# Nanobody variants against a winged helix-turn-helix protein

The target was a winged helix-turn-helix domain-containing protein from Actinomycetes, possibly a single domain of it. The site combined a basic helical patch, adjoining strands and an acidic helical patch.

Target sequence: MSTPLSHTARILKLLKARGKVSNFELRKVAWRYPARILDLKKEGHRIRSVHDEGTRWFYIYEGHEDDEEELKKENN

Starting nanobody (VHH) sequence: QLQLVESGGGLVQAGGSMRLSCAASGSISGYVMGWHRQAPGKQRELVAAIYDDVTYYDDSVKGRFTISRDNTKNTVYLQMNSLKVEDTAVYYCARSLFIFGRRYYWGQGTQVTVSS

The predicted pose of the binder on its target:
Amino acid sequence: MSTPLSHTARILKLLKARGKVSNFELRKVAWRYPARILDLKKEGHRIRSVHDEGTRWFYIYEGHEDDEEELKKENN
Amino acid sequence: QLQLVESGGGLVQAGGSMRLSCAASGSISGYVMGWHRQAPGKQRELVAAIYDDVTYYDDSVKGRFTISRDNTKNTVYLQMNSLKVEDTAVYYCARSLFIFGRRYYWGQGTQVTVSS
């Protein structure tokens, strides 16, 4: 029996698949998305925020601190 | 080394449909898989991507193209419907840890030609 995905997990999927996600898109997943972004950063995910215009912000996924170790596994 | 092999391309009339496949020599689970295309004289552009159950589509293909995957076969698909001449390009399969990551693995490409 699978457990439902957390808001944090769903936000990570969006960031990985789309690379750049607006604050409006993130709010549709979790209205407290800033806390979820902080949780991801504490887990080693690199996420940069960039102001676009007005109240629109974009969150840009830049990878995880462990990515180089994961890529090494592909060469075996 | 990881290898990605595209297939399913060819000639099709506008309005028609075509299904592309990308077979990976290793696991695609846990990776972003994507389709990119490059028309003559243009830069390669992202068309669609999938990570787990989350998808992305370029605006030019939304509603017409569907990306999907089968992790047990390590294969990614692109179903292309309502094809237009503007869709003519070489289509490349790609794998990365995230969509704009530094390390992409690319397939050799498959030609899709849409005639009017």

Numbering is sequential along each chain and follows no antibody scheme. The target's basic patch, K13 to R18, faced CDR2 and part of CDR3. CDR3 also reached target strand residues Y61 to G63 and the acidic patch from D67 to E74.

All structures and binding outcomes here are computed predictions, unsupported by experimental measurements. Each mutant was made from, and compared with, the best design so far, called the parent.

## I99->V and F100->R

The CDR3 mutations I99->V and F100->R were together predicted to improve binding. Valine, smaller but also β-branched, kept the backbone hydrogen bond to target K16 and the packing against A17 and R18. F100 had rested on target G19, whereas arginine only grazed R18, and binder Y105 lost its hydrogen bond to target E74. These contacts did not explain the gain, and neither mutation could be credited alone. Both were carried forward.

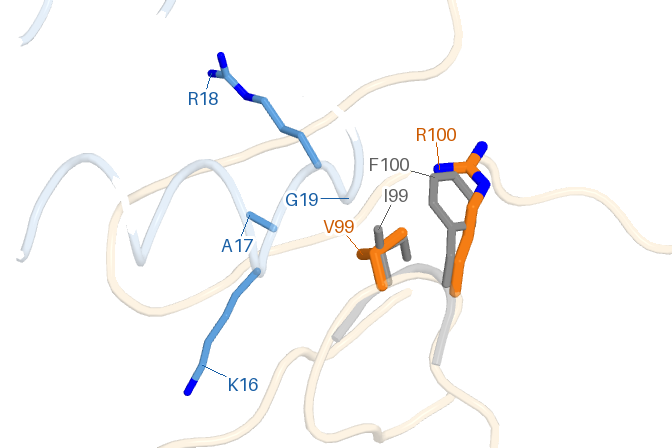
I99->V and F100->R, with old side chains in gray, new ones in orange and target K16, A17, R18 and G19 in blue. Here and below, any dashes link polar atoms that lie close in one sampled model; the discussion ignores those that don't recur across predictions.

## Y51->W and L97->Y

The mutant combining Y51->W in CDR2 with L97->Y in CDR3 ranked far lower. Binder Y51 had lain against target K13, K16 and A17, and binder L97 against target D67 and L71. The mutant could not be placed reliably, so crowding by either larger ring was only a possible cause.

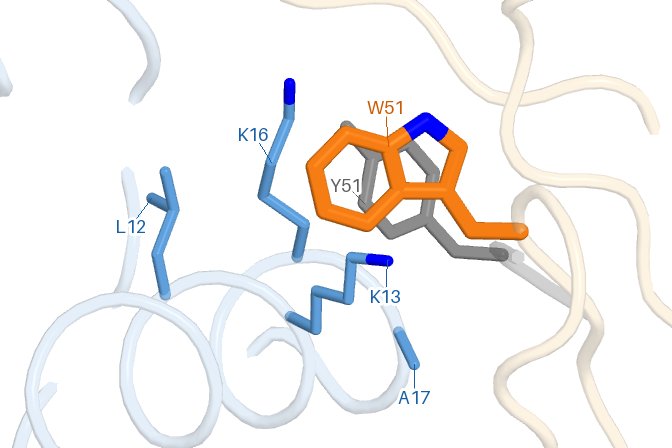
Y51->W with target L12, K13, K16 and A17.

## F98->V

F98->V in CDR3 was predicted to impair binding. Phenylalanine had spanned target K16, Y61, E62 and G63, but valine reached only Y61 and E62. Although binder R100 gained contact with target G19, binder V99 lost its backbone bond to target K16 and its packing on A17. The ring probably helped seat the loop across helix and strand.

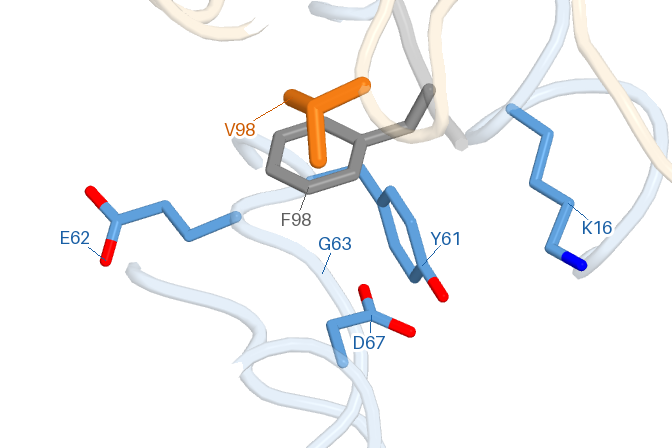
F98->V with target K16, Y61, E62, G63 and D67.

## Y51->W and Y105->Q

Pairing Y51->W with Y105->Q in CDR3 was predicted to be very harmful. In the parent, Y51 covered the basic helix and Y105 hydrogen-bonded to target N75. Again no dependable pose emerged. The recurrence cast suspicion on W51, although it was never tested alone.

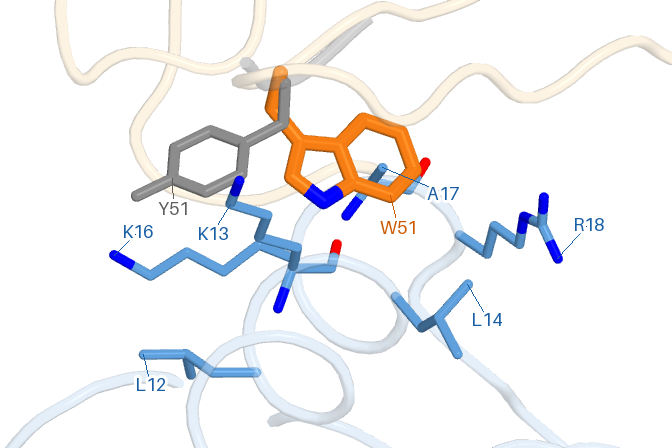
Y51->W, overlaid on the parent's pose, with target L12, K13, L14, K16, A17 and R18.

## Y51->A

Y51->A alone ranked far below the parent. Alanine retained target K13 but no longer reached K16 or A17. Nearby, binder D53 lost its salt bridge to target K13, and binder V54 its contact with target A17. New packing by binder V32 and R100 did not compensate, suggesting that the tyrosine both covered the helix and supported its CDR2 neighbours.

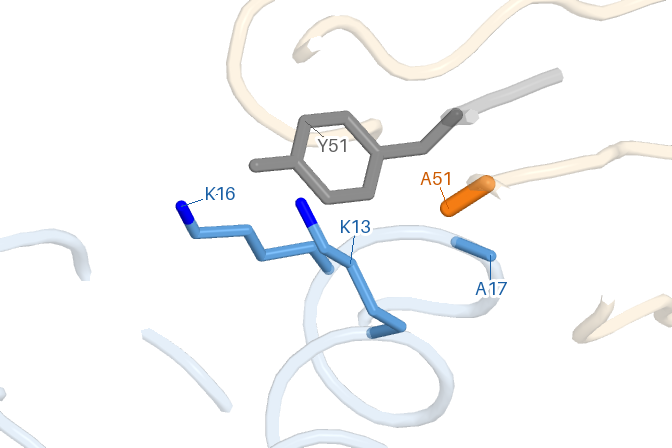
Y51->A with target K13, K16 and A17.

## Y51->A and R95->K

Y51->A with R95->K in CDR3 was predicted to impair binding severely. Alanine made only glancing contact with target K13 and A17, while lysine preserved the salt bridge to target E74. Given the single mutant, the missing ring was probably sufficient to explain the drop.

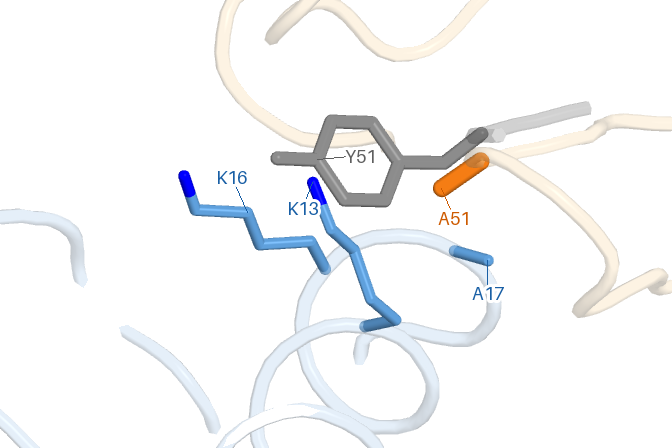
Y51->A in the double mutant, with target K13, K16 and A17.

## D52->E and R103->T

D52->E in CDR2 and R103->T in CDR3 were jointly predicted to be harmless, and the parent was retained. The longer glutamate kept both the packing and the salt bridge with target K13. Threonine gave up the arginine's salt bridge to target E68 and its contact with L71, which suggested that these mattered little.

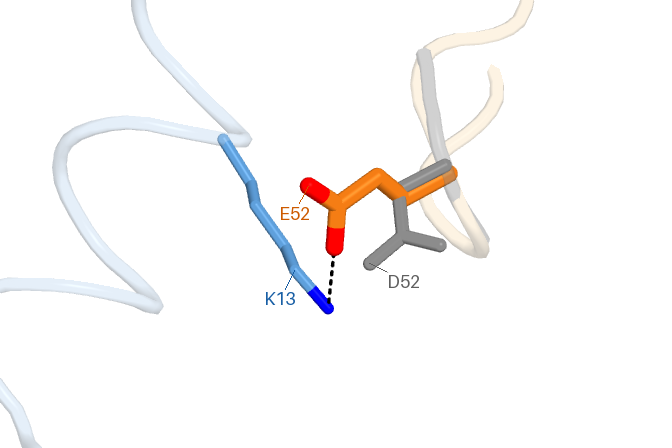
D52->E with target K13.

## Y104->S

Y104->S in CDR3 was predicted to be helpful and was carried forward. Neither side chain touched the target consistently, but binder V99 gained packing against target K16. The small serine may have let the loop settle differently, an indirect effect that the contacts could not establish.

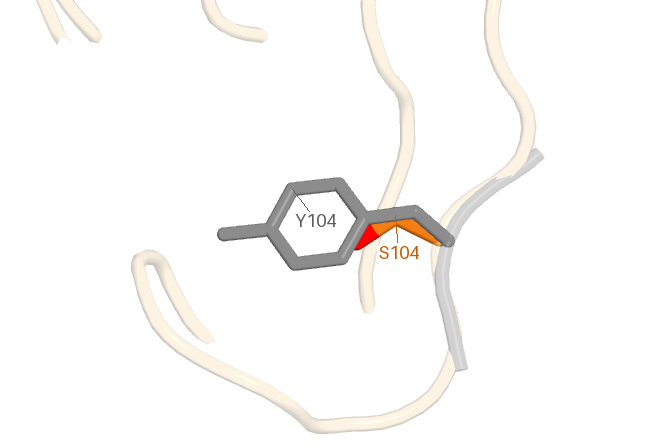
Y104->S, with no target residue near enough to draw.

## R95->P

The R95->P mutant ranked far lower than its parent. Arginine had formed a salt bridge with target E74, and the mutant yielded no trustworthy pose. Proline removes the charge and constrains the backbone, either of which could have disturbed the base of CDR3.

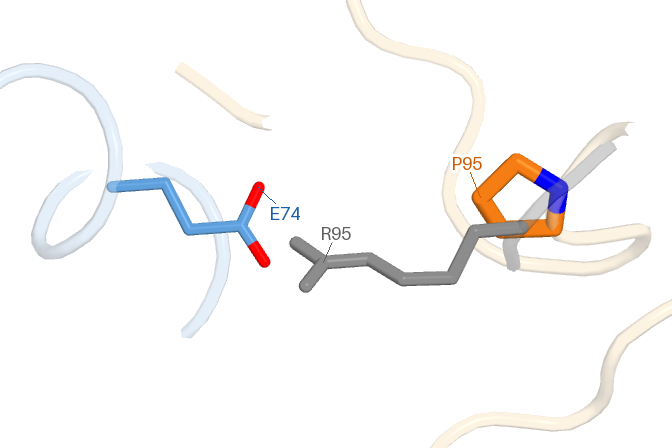
R95->P, overlaid on the parent's pose, with target E74.

## L97->N

L97->N was predicted to be harmful. Leucine's packing on target D67 and L71 gave way to a hydrogen bond with D67. Target E74 lost its bonds to binder Y31 and R95, and binder V99 stopped packing on target K16. The new polar contact apparently could not replace a nonpolar side chain that helped position the loop.

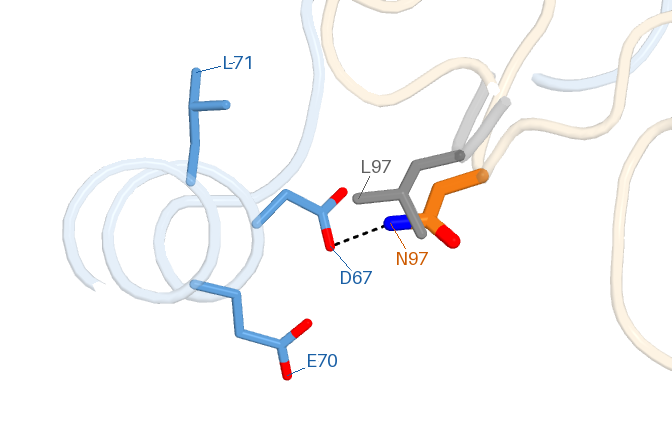
L97->N with target D67, E70 and L71.

## R103->Y

R103->Y ranked about level with the parent and was not adopted. Arginine had leaned on target L71, whereas tyrosine found no lasting partner, again suggesting that this contact was dispensable.

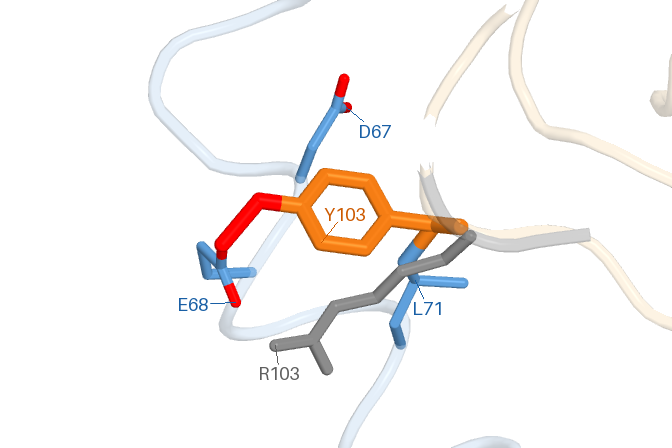
R103->Y with target D67, E68 and L71.

## R103->W

R103->W ranked higher and became the parent. Tryptophan likewise gave up target L71 without forming a stable contact of its own. Binder R100 also came close to target R48, a normally unfavorable pairing of positive charges. The contacts therefore left the improvement unexplained.

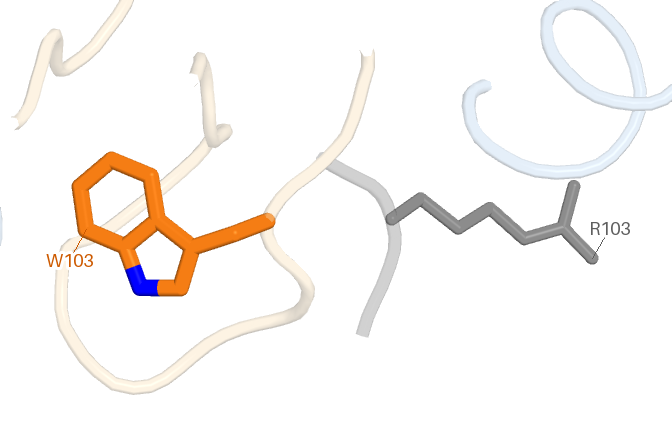
R103->W, with the earlier binder overlaid on the mutant's pose and no target residue near enough to draw.

## F98->G

F98->G was predicted to impair binding greatly. Without the ring, the position only brushed target L15, K16 and Y61. Binder S104 gained contact with target E74, but binder R95 lost its salt bridge there, and binder V99 no longer packed on target K16. Lost surface coverage and added backbone flexibility may both have contributed.

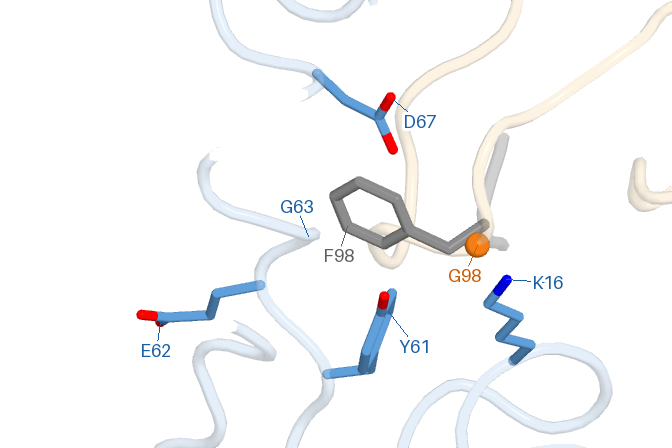
F98->G with target K16, Y61, E62, G63 and D67.

## T55->W and F98->R

T55->W in CDR2 combined with F98->R ranked far lower. W55 kept the backbone hydrogen bond to target R18, while R98 held target Y61 and E62 but missed K16 and G63. Binder Y51 gained a hydrogen bond to target K16, but binder V99 and R100 lost packing on target K16 and I60, respectively. Other mutants at binder position 98 made F98->R the likelier cause, though it was not isolated.

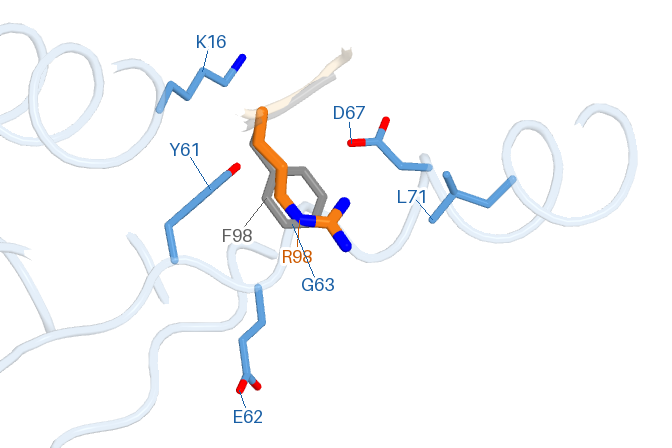
F98->R with target K16, Y61, E62, G63, D67 and L71.

## F98->L

F98->L was predicted to be strongly harmful. Leucine contacted target Y61, E62 and L71, leaving K16 and G63. Binder V99 lost both its backbone bond and its packing with target K16, and binder Y56 parted from target R18. Hydrophobicity alone seemed insufficient where the flat aromatic ring had fitted.

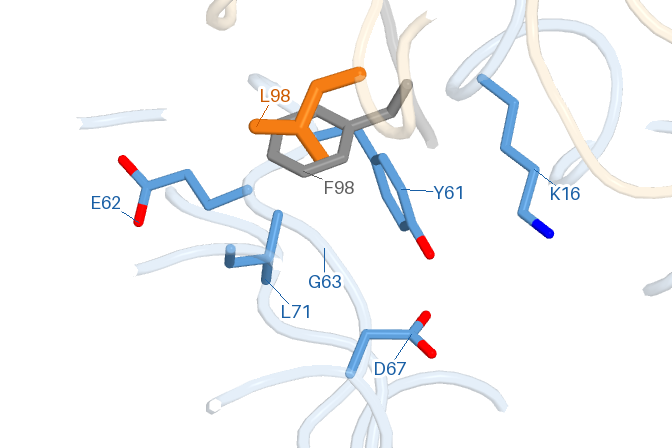
F98->L with target K16, Y61, E62, G63, D67 and L71.

## Y105->R

Y105->R was predicted to be neutral and was not kept. Tyrosine had only skimmed target E74, and arginine similarly skimmed E74 and N75. The added positive charge formed no salt bridge, consistent with a peripheral position.

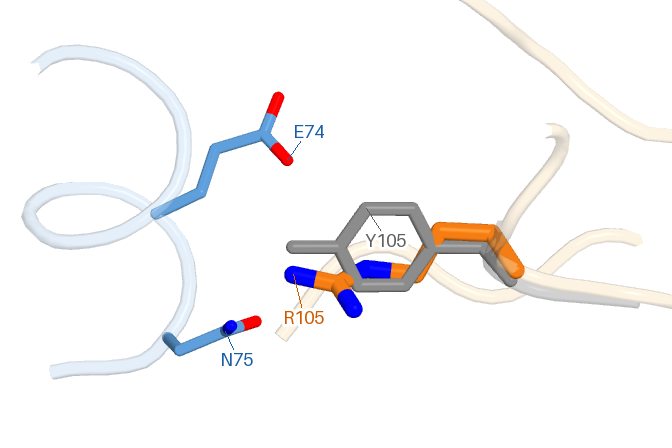
Y105->R with target E74 and N75.

## T55->D and R100->W

T55->D with R100->W ranked about the same as the parent, which stayed in place. Aspartate kept the backbone bond to target R18 and added a salt bridge to it. Tryptophan retained target G19 and I60, added K20 and removed the like-charge pairing with R48. Why these apparently favorable changes brought no net gain was unclear.

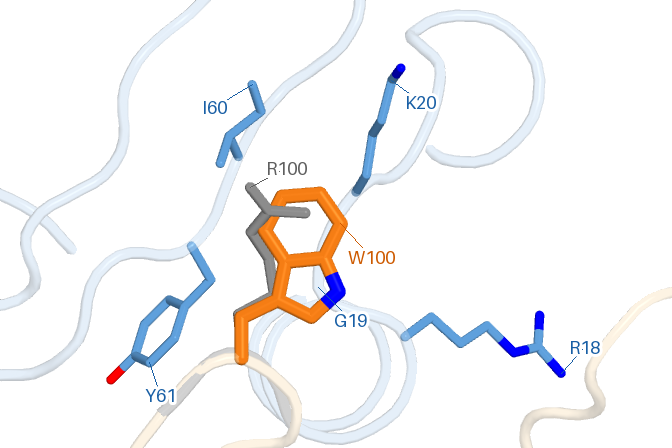
R100->W with target R18, G19, K20, I60 and Y61.

## R102->E

R102->E in CDR3 was predicted to be harmless but was not carried forward. Neither residue engaged the target steadily, which probably explained why reversing the charge changed so little.

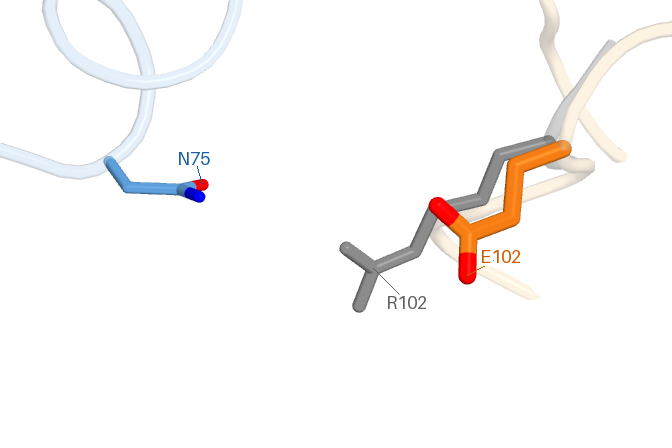
R102->E with target N75.

## V54->I and F98->G

V54->I in CDR2 together with F98->G was predicted to impair binding sharply. Isoleucine kept valine's contacts with target K13, L14 and A17, while glycine made only faint contacts and the pose shifted. Binder R95 switched from target E74 to E70, and binder V99 lost its hold on target K16. New hydrogen bonds from binder Y51 and L97 did not compensate. F98->G, very harmful alone in the predictions, probably accounted for the result.

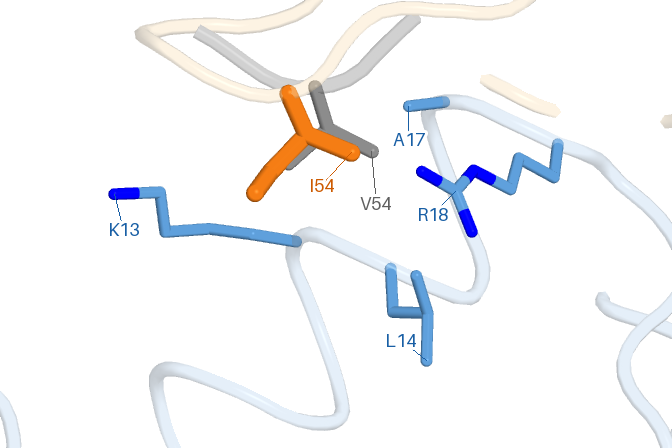
V54->I with target K13, L14, A17 and R18.

## I99->V, F100->R, R103->W and Y104->S combined

The best design carried these four CDR3 mutations. It ranked far higher than the start, and its interface was predicted with confidence.

Final sequence: QLQLVESGGGLVQAGGSMRLSCAASGSISGYVMGWHRQAPGKQRELVAAIYDDVTYYDDSVKGRFTISRDNTKNTVYLQMNSLKVEDTAVYYCARSLFVRGRWSYWGQGTQVTVSS

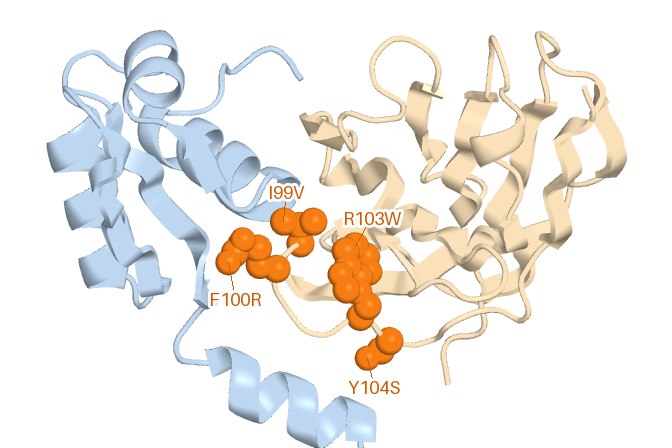
The whole final complex, with the target pale blue, the binder pale orange and side chains that differ from the start as orange spheres.

## What the predictions favor

The predictions most clearly favored two binder aromatics: Y51 against target K13, K16 and A17, and F98 between target K16 and the Y61 to G63 strand. At the basic patch, the preferred design placed acidic residues at binder 52 and 53 beside target K13, small nonpolar side chains at binder 54 and 99, and backbone hydrogen bonds from binder 55 and 99. At the acidic patch, it used a positive residue at binder 95 for target E74 and nonpolar packing from binder L97.

Binder W103 and S104 were favored without steady target contacts, while binder 102 and 105 tolerated charge changes. The changes to avoid were replacing F98 with a nonaromatic residue, shrinking or probably enlarging Y51, and introducing proline at 95 or asparagine at 97.